# Editing an antibody Fv against a heavy metal-responsive transcriptional regulator

The target is a heavy metal-responsive transcriptional regulator from Thermaceae.

Target sequence: MLRIGELARVAGVSADTLRFYERRGLLAPAARSEGGYRLYDEAALTRLAFIQRAKALGFTLAEIAGVLGVMEGGQPPCAHVRALLEGKLADLERQMELLAEMRRDLSERLAWARAHPDPACDGRDSCVYLEPLP

Starting Fv, numbered sequentially along each chain: VH: QVQLVQSGAEVKKPGASVKVSCKASGYSVTGALIEWVRQAPRQGLEWMGEILAEDLELRLNQKFKDRVTMTRDTSTSTVYMELSSLRSEDTAVYYCARWDYETQREYWGQGTLVTVSS VL: DIVMTQTPLSLSVTPGQPASISCRSSQSVTTSKGNTLLYWYLHKPGQPPQLLIYEASYRASGVPDRFSGSGSGTDFTLKISRVEAEDVGVYYCMQALGNSSTFGGGTKVEIK

Computed backbone of the complex, before any changes:
Amino acid sequence: MLRIGELARVAGVSADTLRFYERRGLLAPAARSEGGYRLYDEAALTRLAFIQRAKALGFTLAEIAGVLGVMEGGQPPCAHVRALLEGKLADLERQMELLAEMRRDLSERLAWARAHPDPACDGRDSCVYLEPLP
Amino acid sequence: QVQLVQSGAEVKKPGASVKVSCKASGYSVTGALIEWVRQAPRQGLEWMGEILAEDLELRLNQKFKDRVTMTRDTSTSTVYMELSSLRSEDTAVYYCARWDYETQREYWGQGTLVTVSS
Amino acid sequence: DIVMTQTPLSLSVTPGQPASISCRSSQSVTTSKGNTLLYWYLHKPGQPPQLLIYEASYRASGVPDRFSGSGSGTDFTLKISRVEAEDVGVYYCMQALGNSSTFGGGTKVEIK
Repeated sequence: MLRIGELARVAGVSADTLRFYERRGLLAPAARSEGGYRLYDEAALTRLAFIQRAKALGFTLAEIAGVLGVMEGGQPPCAHVRALLEGKLADLERQMELLAEMRRDLSERLAWARAHPDPACDGRDSCVYLEPLP
Repeated sequence: QVQLVQSGAEVKKPGASVKVSCKASGYSVTGALIEWVRQAPRQGLEWMGEILAEDLELRLNQKFKDRVTMTRDTSTSTVYMELSSLRSEDTAVYYCARWDYETQREYWGQGTLVTVSS
Repeated sequence: DIVMTQTPLSLSVTPGQPASISCRSSQSVTTSKGNTLLYWYLHKPGQPPQLLIYEASYRASGVPDRFSGSGSGTDFTLKISRVEAEDVGVYYCMQALGNSSTFGGGTKVEIK
């Protein structure tokens, strides 16, 4: 049995994070000490490792709670997780496209700026480097 | 000693925004869960939300979700609550709070009076 | 949102006498692991709120043992075994489960 501070150190999160997870229904202490301190067991470590892996894949805590709810209902979560992963991949691909567009636009603007050094930037409402390219 | 110190009283016009600070001393705000609670005159306590400063996870009261923003600045050990599109009913004392697991106590800021009047 | 209903709205108590405050939630405030996210606060005039009871029945550090919390499911009770002058204020229950926390409407305790 671990106190919240020991669990936090082993899991690499803050004790406040563990309380936040409790409020989200993701985690609970196994028992309380005589002084009312939270005590956690090995299942808590397994649960935290699962949460951390899912967060690394971009799952929100709400989505993680949903997956855990399916599993606790005795159902395999495979279809649910697959649908979430498909959504995350689609979102990531959209973000990559936007970043690629931004990178290209920035490269073009920088190239133009380098070809047109030292414009009269004298406190006008906008900088010529930020105006639409001709 | 754990202490939460809030910014001073503010007077705002309807439609403006207010940003209340909550500075932690005696611990780093980086890992802190900070709750925000308000009380309007002659009203009960109303929970506004909380921020987990470590990774900026939020729980927000749906009543305020479109008007409230919570942020943090780890270099100054400060969290912020910003309420926009202020109305006269937003006149209240705003409090921040944090549970301390070592002492098993909840620490509260002193409160910040925000007055919204035309 | 989970609605928290407190009764009574106010109490006048003779010093040394017991007081009891009820809090009812519109749905369970217990997690799937069986812990109950129900809290009791005291708000005295001119001071920040003070946490008295966390998770339905545990006293926060420094809270006198004359305060006790009990209950399960949707019905909760705060008891003060012997009310003292320093106990004057407004008492609130609060739930912290799920997307939002909510306070009860408050119970004003006065000395008679």

All structures and binding effects described here are computed predictions, not measurements.

## 1. Heavy-chain L33K + light-chain G98E

In the starting design, the first incumbent, heavy-chain L33 rests against target D16, R19 and F20 and makes a backbone hydrogen bond to D16. Light-chain G98 bonds backbone to backbone with target R23. Editing both brings a large predicted loss. No reliable complex emerges, so the new contacts are unknown and neither edit can be singled out.

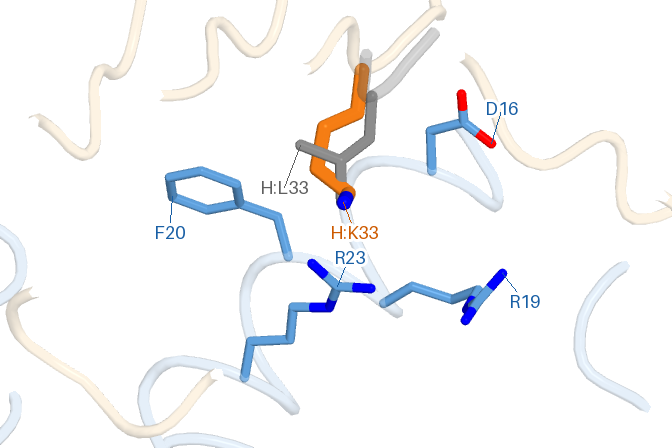
Heavy-chain L33K, with the old side chain in gray, the new one in orange, and target D16, R19, F20 and R23 in blue. The close-ups each come from a single predicted structure, whose polar contacts are dashed; a bond that most other predictions lack is treated as absent in the text.

## 2. Heavy-chain L58I

Heavy-chain L58 only grazes target F20 and R24. Changing it to isoleucine is expected to make little difference, and the incumbent stays. I58 holds no lasting target contact, and although a few packing contacts disappear elsewhere, the position seems peripheral enough to accept a similar side chain.

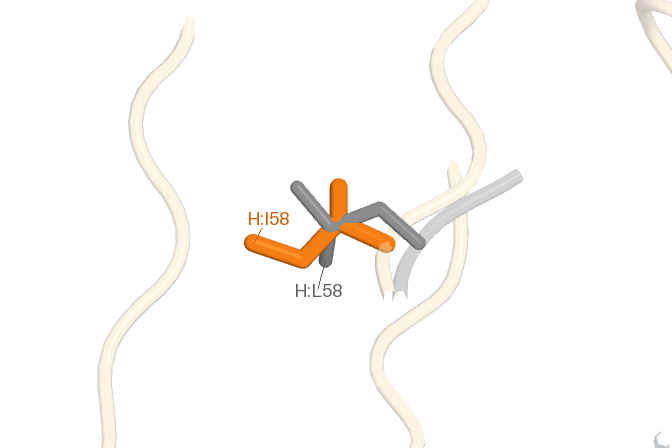
Heavy-chain L58I, with no target residue near enough to be drawn.

## 3. Heavy-chain L33R + light-chain N99S

Arginine replaces heavy-chain L33 beside target D16, R19 and F20, while serine replaces light-chain N99, which brushes target R24. The design is inferior by the score and is dropped.

Light-chain S99 has no stable partner. Heavy-chain R33 still meets target D16 and F20 but brings positive charge near R19 and R23, and the salt bridge from heavy-chain E50 to target R23 disappears. Repulsion is a plausible cause, though the edits are not tested separately.

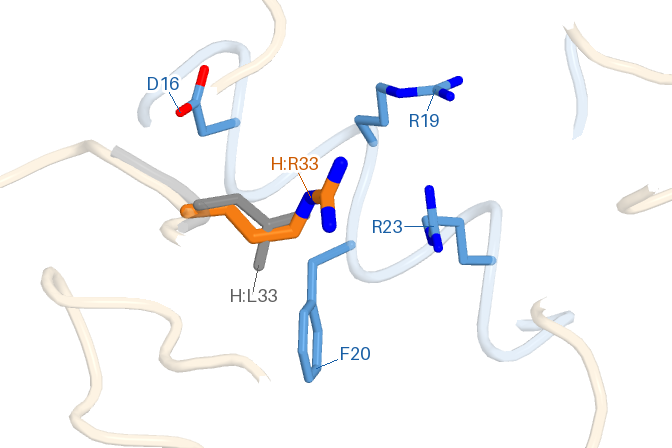
Heavy-chain L33R with target D16, R19, F20 and R23.

## 4. Heavy-chain E57D + Y101F

Heavy-chain E57 lies against target F20 and L61 and forms a salt bridge with K55, while heavy-chain Y101 covers target I4, A15, D16 and R19. With both edits, the design is about as likely to bind, by the model, and is not adopted. The new residues retain all these contacts, suggesting that neither the glutamate's extra length nor the tyrosine's hydroxyl matters much.

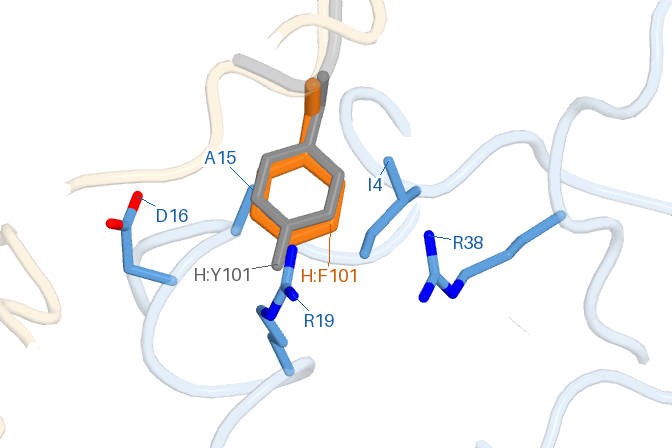
Heavy-chain Y101F among target I4, A15, D16, R19 and R38.

## 5. Heavy-chain W99F

This edit shrinks heavy-chain W99, a CDR-H3 aromatic residue lying against target R19. It is expected to help, and the design becomes the incumbent.

F99 keeps that contact. Heavy-chain E35 gains a salt bridge to target R19 and light-chain K33 a hydrogen bond to the backbone of target G25, while some packing is lost elsewhere. The smaller ring may leave the arginine room to reach an acidic partner.

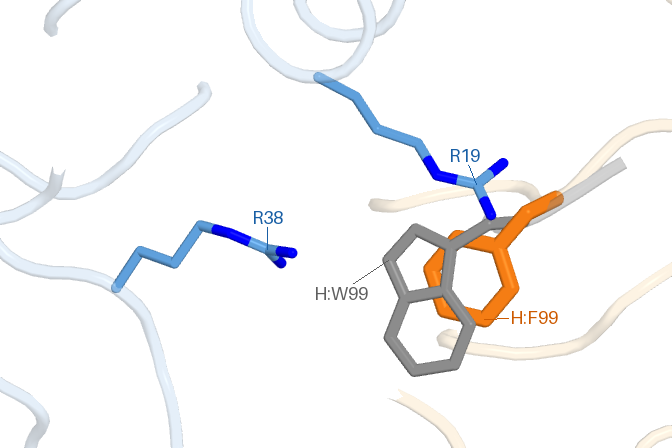
Heavy-chain W99F beside target R19 and R38.

## 6. Light-chain Y39V

Light-chain Y39, in CDR-L1, makes only marginal contact with target R19 and R23. Valine here gives a predicted loss and is not kept. It does not steadily reach the target, and both polar interactions gained in design 5 vanish. The large ring probably supports neighbouring residues in their binding positions.

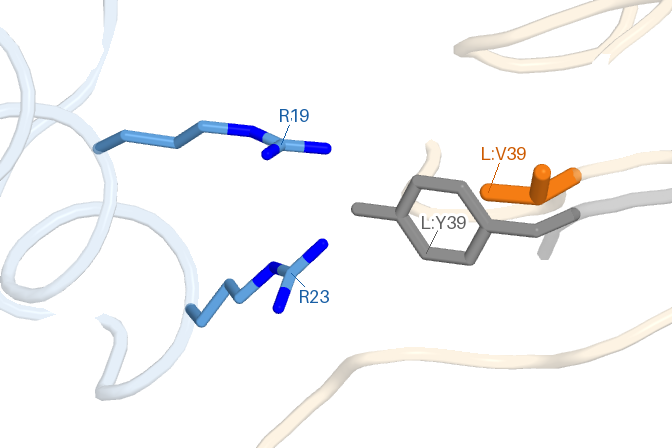
Light-chain Y39V near target R19 and R23.

## 7. Heavy-chain Q104L + light-chain Y58W

Heavy-chain Q104 touches target Y37, and light-chain Y58 lies against target R32 and G36, hydrogen-bonding to the arginine. The edited design is level by the score, leaving the incumbent in place. Both replacements preserve the packing, the hydrogen bond goes, and heavy-chain E102 now touches target G5. These sites appear to tolerate some variety in side chain.

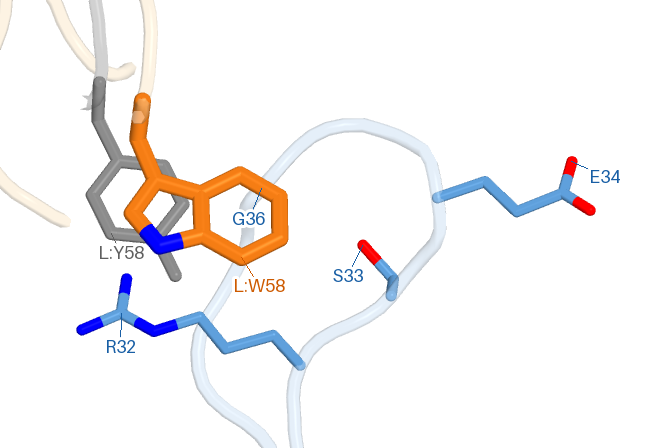
Light-chain Y58W with target R32, S33, E34 and G36.

## 8. Heavy-chain A32R

Heavy-chain A32, in CDR-H1, scarcely reaches target D16. With arginine there, the Fv is less likely to bind, by the model, and the edit is discarded.

The arginine packs against target D16 and forms a salt bridge with it, while heavy-chain E54 loses its bond to the backbone of target S14. These contacts do not clearly explain the result; the added bulk may disturb the loop.

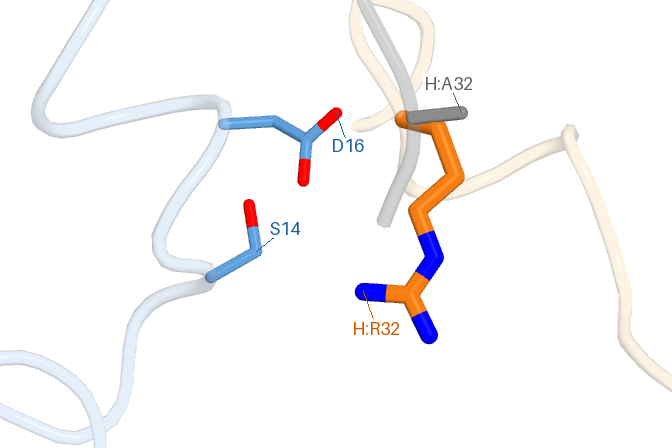
Heavy-chain A32R beside target S14 and D16.

## 9. Heavy-chain R98S + light-chain Y58W

Serine replaces heavy-chain R98, a salt-bridge partner of target D16, and tryptophan again replaces light-chain Y58 against target R32 and G36. The pair is expected to hurt greatly, so the incumbent stands.

Heavy-chain S98 hardly touches target D16, and a new bridge from heavy-chain E106 to target R19 does not compensate. Light-chain W58 packs as in design 7, where it is tolerated, making the loss of heavy-chain R98 the likelier cause.

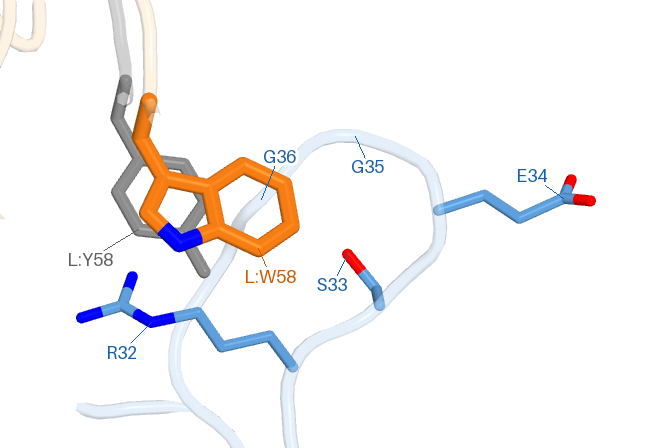
Light-chain Y58W with target R32, S33, E34, G35 and G36.

## 10. Light-chain L37G + Y39F

Light-chain L37 presses against target R23, while light-chain Y39 skims target R19 and R23. By the score, the double edit is inferior, and it is set aside. Glycine makes no steady contact, phenylalanine only brushes target R23, and light-chain T31 and K33 both lose hold of target G25. Removing the leucine may loosen CDR-L1, although the missing hydroxyl could contribute.

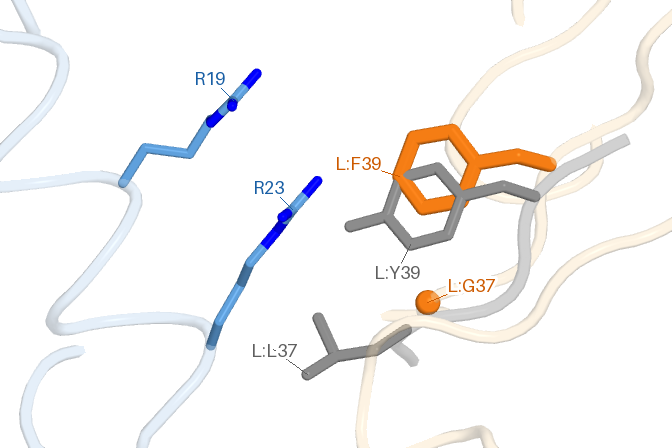
Light-chain L37G + Y39F near target R19 and R23.

## 11. Heavy-chain G31N + light-chain E55D

Heavy-chain G31 makes a backbone hydrogen bond to target S14. Light-chain E55 forms salt bridges with target R32 and R38, close to the target's acidic E22. Editing both yields no clear predicted gain or loss, and neither edit is retained.

Light-chain D55 keeps both bridges, whereas heavy-chain N31 merely grazes target S14 and D16. New packing by heavy-chain L33 and R59 may offset the hydrogen bonds lost here and elsewhere.

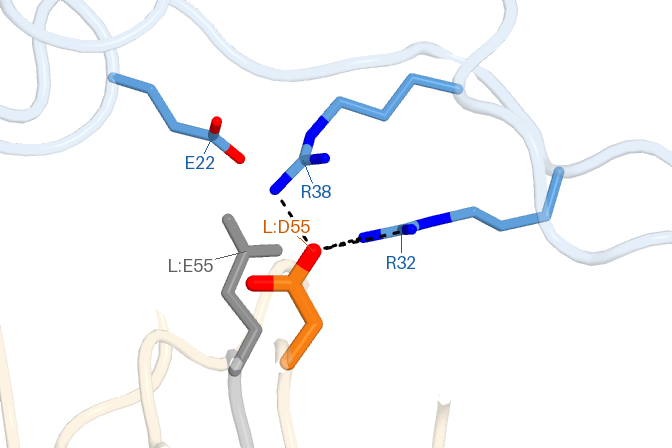
Light-chain E55D with target E22, R32 and R38.

## 12. Heavy-chain E50Y

Heavy-chain E50, in CDR-H2, touches target F20 and pairs with the charge of target R23. Tyrosine is expected to hurt and is not carried forward.

The ring contacts both residues but cannot form the salt bridge. Bridges from heavy-chain E35 to target R19 and from heavy-chain E57 to target K55 also disappear. An acid seems to suit this arginine-rich helix better than added bulk.

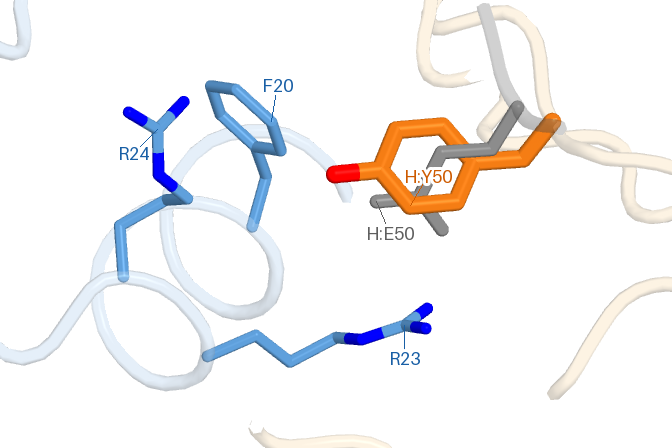
Heavy-chain E50Y against target F20, R23 and R24.

## 13. Heavy-chain E54A + light-chain A96S

Heavy-chain E54 hydrogen-bonds to target S14 and T17, and light-chain A96 makes a backbone hydrogen bond to target R24. The model finds the edited design about equally likely to bind, and the incumbent remains. Heavy-chain A54 loses steady contact, while light-chain S96 bonds to target R23. Either the changes cancel or the glutamate's bonds contribute little.

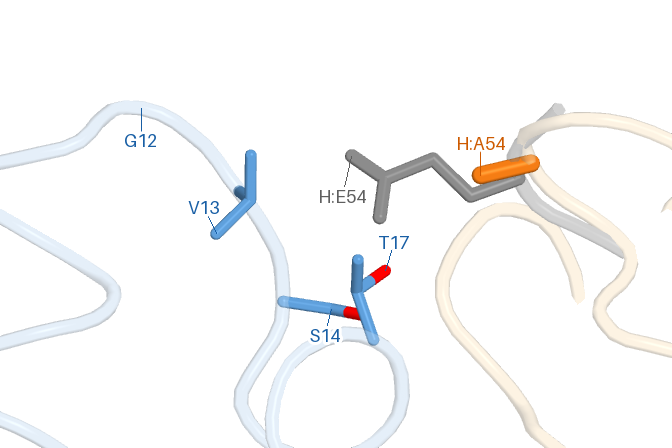
Heavy-chain E54A near target G12, V13, S14 and T17.

## 14. Heavy-chain L33R + light-chain G98I

In the incumbent, heavy-chain L33 contacts target D16 and F20, and light-chain G98 lightly touches target R24. The design replacing both is far inferior by the score and is dropped.

The model cannot place this Fv with confidence, leaving no contacts to interpret. As in designs 1 and 3, positive charge at heavy-chain position 33 may be repelled. Both large losses among these designs also replace light-chain G98, hinting that glycine's small size or flexibility matters.

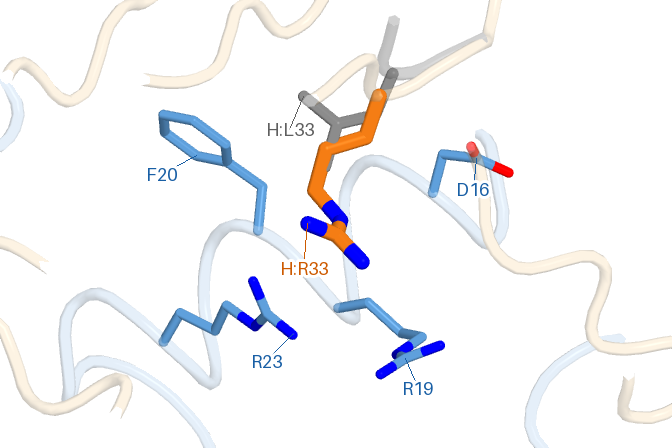
Heavy-chain L33R with target D16, R19, F20 and R23.

## 15. Heavy-chain L52K + light-chain L97W

Heavy-chain L52 sits against target D16, T17 and F20, and light-chain L97 makes a backbone hydrogen bond to target R24. A predicted loss follows these edits, and the incumbent holds.

Heavy-chain K52 still touches target T17 and F20 but approaches the like charge of target K55. Light-chain W97 trades the hydrogen bond for packing against target R23, R24 and G25. Either the repulsion or that trade could be responsible.

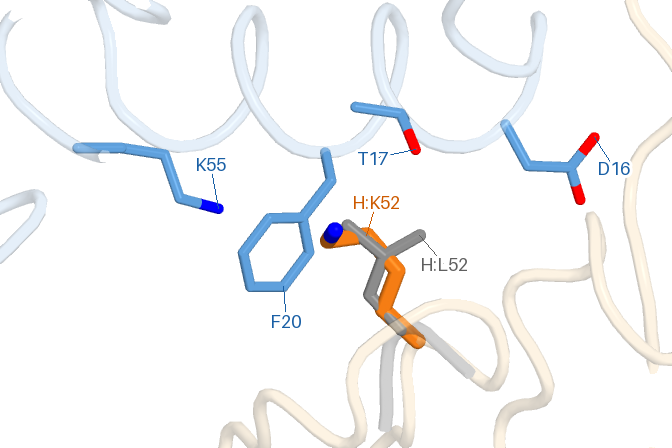
Heavy-chain L52K among target D16, T17, F20 and K55.

## 16. Heavy-chain E57I + Y101D

Heavy-chain E57 contacts target F20 and L61 and bridges to K55, while heavy-chain Y101 now lies against target I4, R19 and R38. Together the edits give a predicted gain, and this design becomes the incumbent.

Heavy-chain I57 gives up the bridge but keeps the nonpolar contacts. Heavy-chain D101 forms salt bridges with target R19 and R38, despite the target's nearby D16. Heavy-chain E35 loses its bridge to target R19, while heavy-chain F99 and light-chain Y39 gain hydrogen bonds to target R19 and R23, respectively. Charge pairing and a better hydrophobic match may both contribute, but their shares cannot be separated.

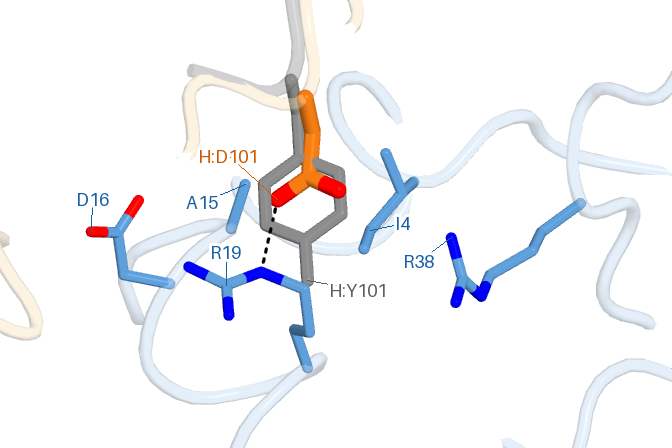
Heavy-chain Y101D among target I4, A15, D16, R19 and R38.

## 17. Heavy-chain E54D

This edit shortens heavy-chain E54, which hydrogen-bonds to target S14 and T17. It is expected neither to help nor to hurt, and is not adopted. The aspartate has no persistent target contact, supporting the inference from design 13 that these bonds are dispensable.

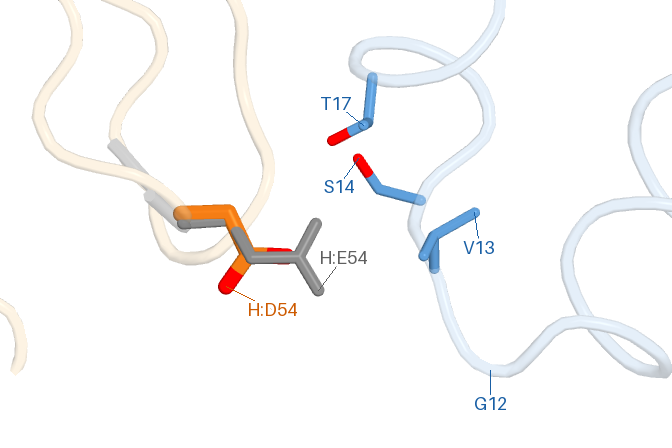
Heavy-chain E54D near target G12, V13, S14 and T17.

## What the predictions favor

Design 16 is the best overall, carrying heavy-chain E57I + W99F + Y101D and an unchanged light chain. It is far superior to the start by the score, and its interface is predicted with moderate confidence.

Final Fv: VH: QVQLVQSGAEVKKPGASVKVSCKASGYSVTGALIEWVRQAPRQGLEWMGEILAEDLILRLNQKFKDRVTMTRDTSTSTVYMELSSLRSEDTAVYYCARFDDETQREYWGQGTLVTVSS VL: DIVMTQTPLSLSVTPGQPASISCRSSQSVTTSKGNTLLYWYLHKPGQPPQLLIYEASYRASGVPDRFSGSGSGTDFTLKISRVEAEDVGVYYCMQALGNSSTFGGGTKVEIK

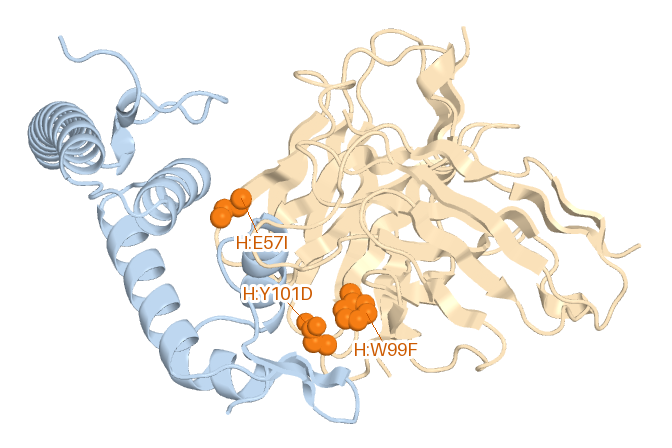
The final complex, with the target in pale blue, the Fv in pale orange and side chains that differ from the start as orange spheres.

The predictions favor a binder that matches the charges of the target helix bearing D16, R19, F20 and R23 while covering its phenylalanine. On the heavy chain, this means acidic E35 and E50 facing target R23, acidic D101 facing target R19 and R38, and basic R98 facing target D16. Nonpolar heavy-chain L33, L52 and I57 surround target F20, and phenylalanine is preferred to tryptophan at heavy-chain position 99. Light-chain L37 and Y39 meet target R23, light-chain G98 bonds through its backbone to target R24, and an acid at light-chain position 55 pairs with target R32 and R38.

Single edits support the preferences for heavy-chain E50 and F99 and light-chain Y39; the others rest on paired edits or contacts alone. Heavy-chain positions 54 and 58 appear tolerant of the changes tried. The predictions disfavor designs that put positive charge at heavy-chain positions 32, 33 or 52, remove the charge of heavy-chain E50 or R98, cut back light-chain L37 or Y39, or replace light-chain G98.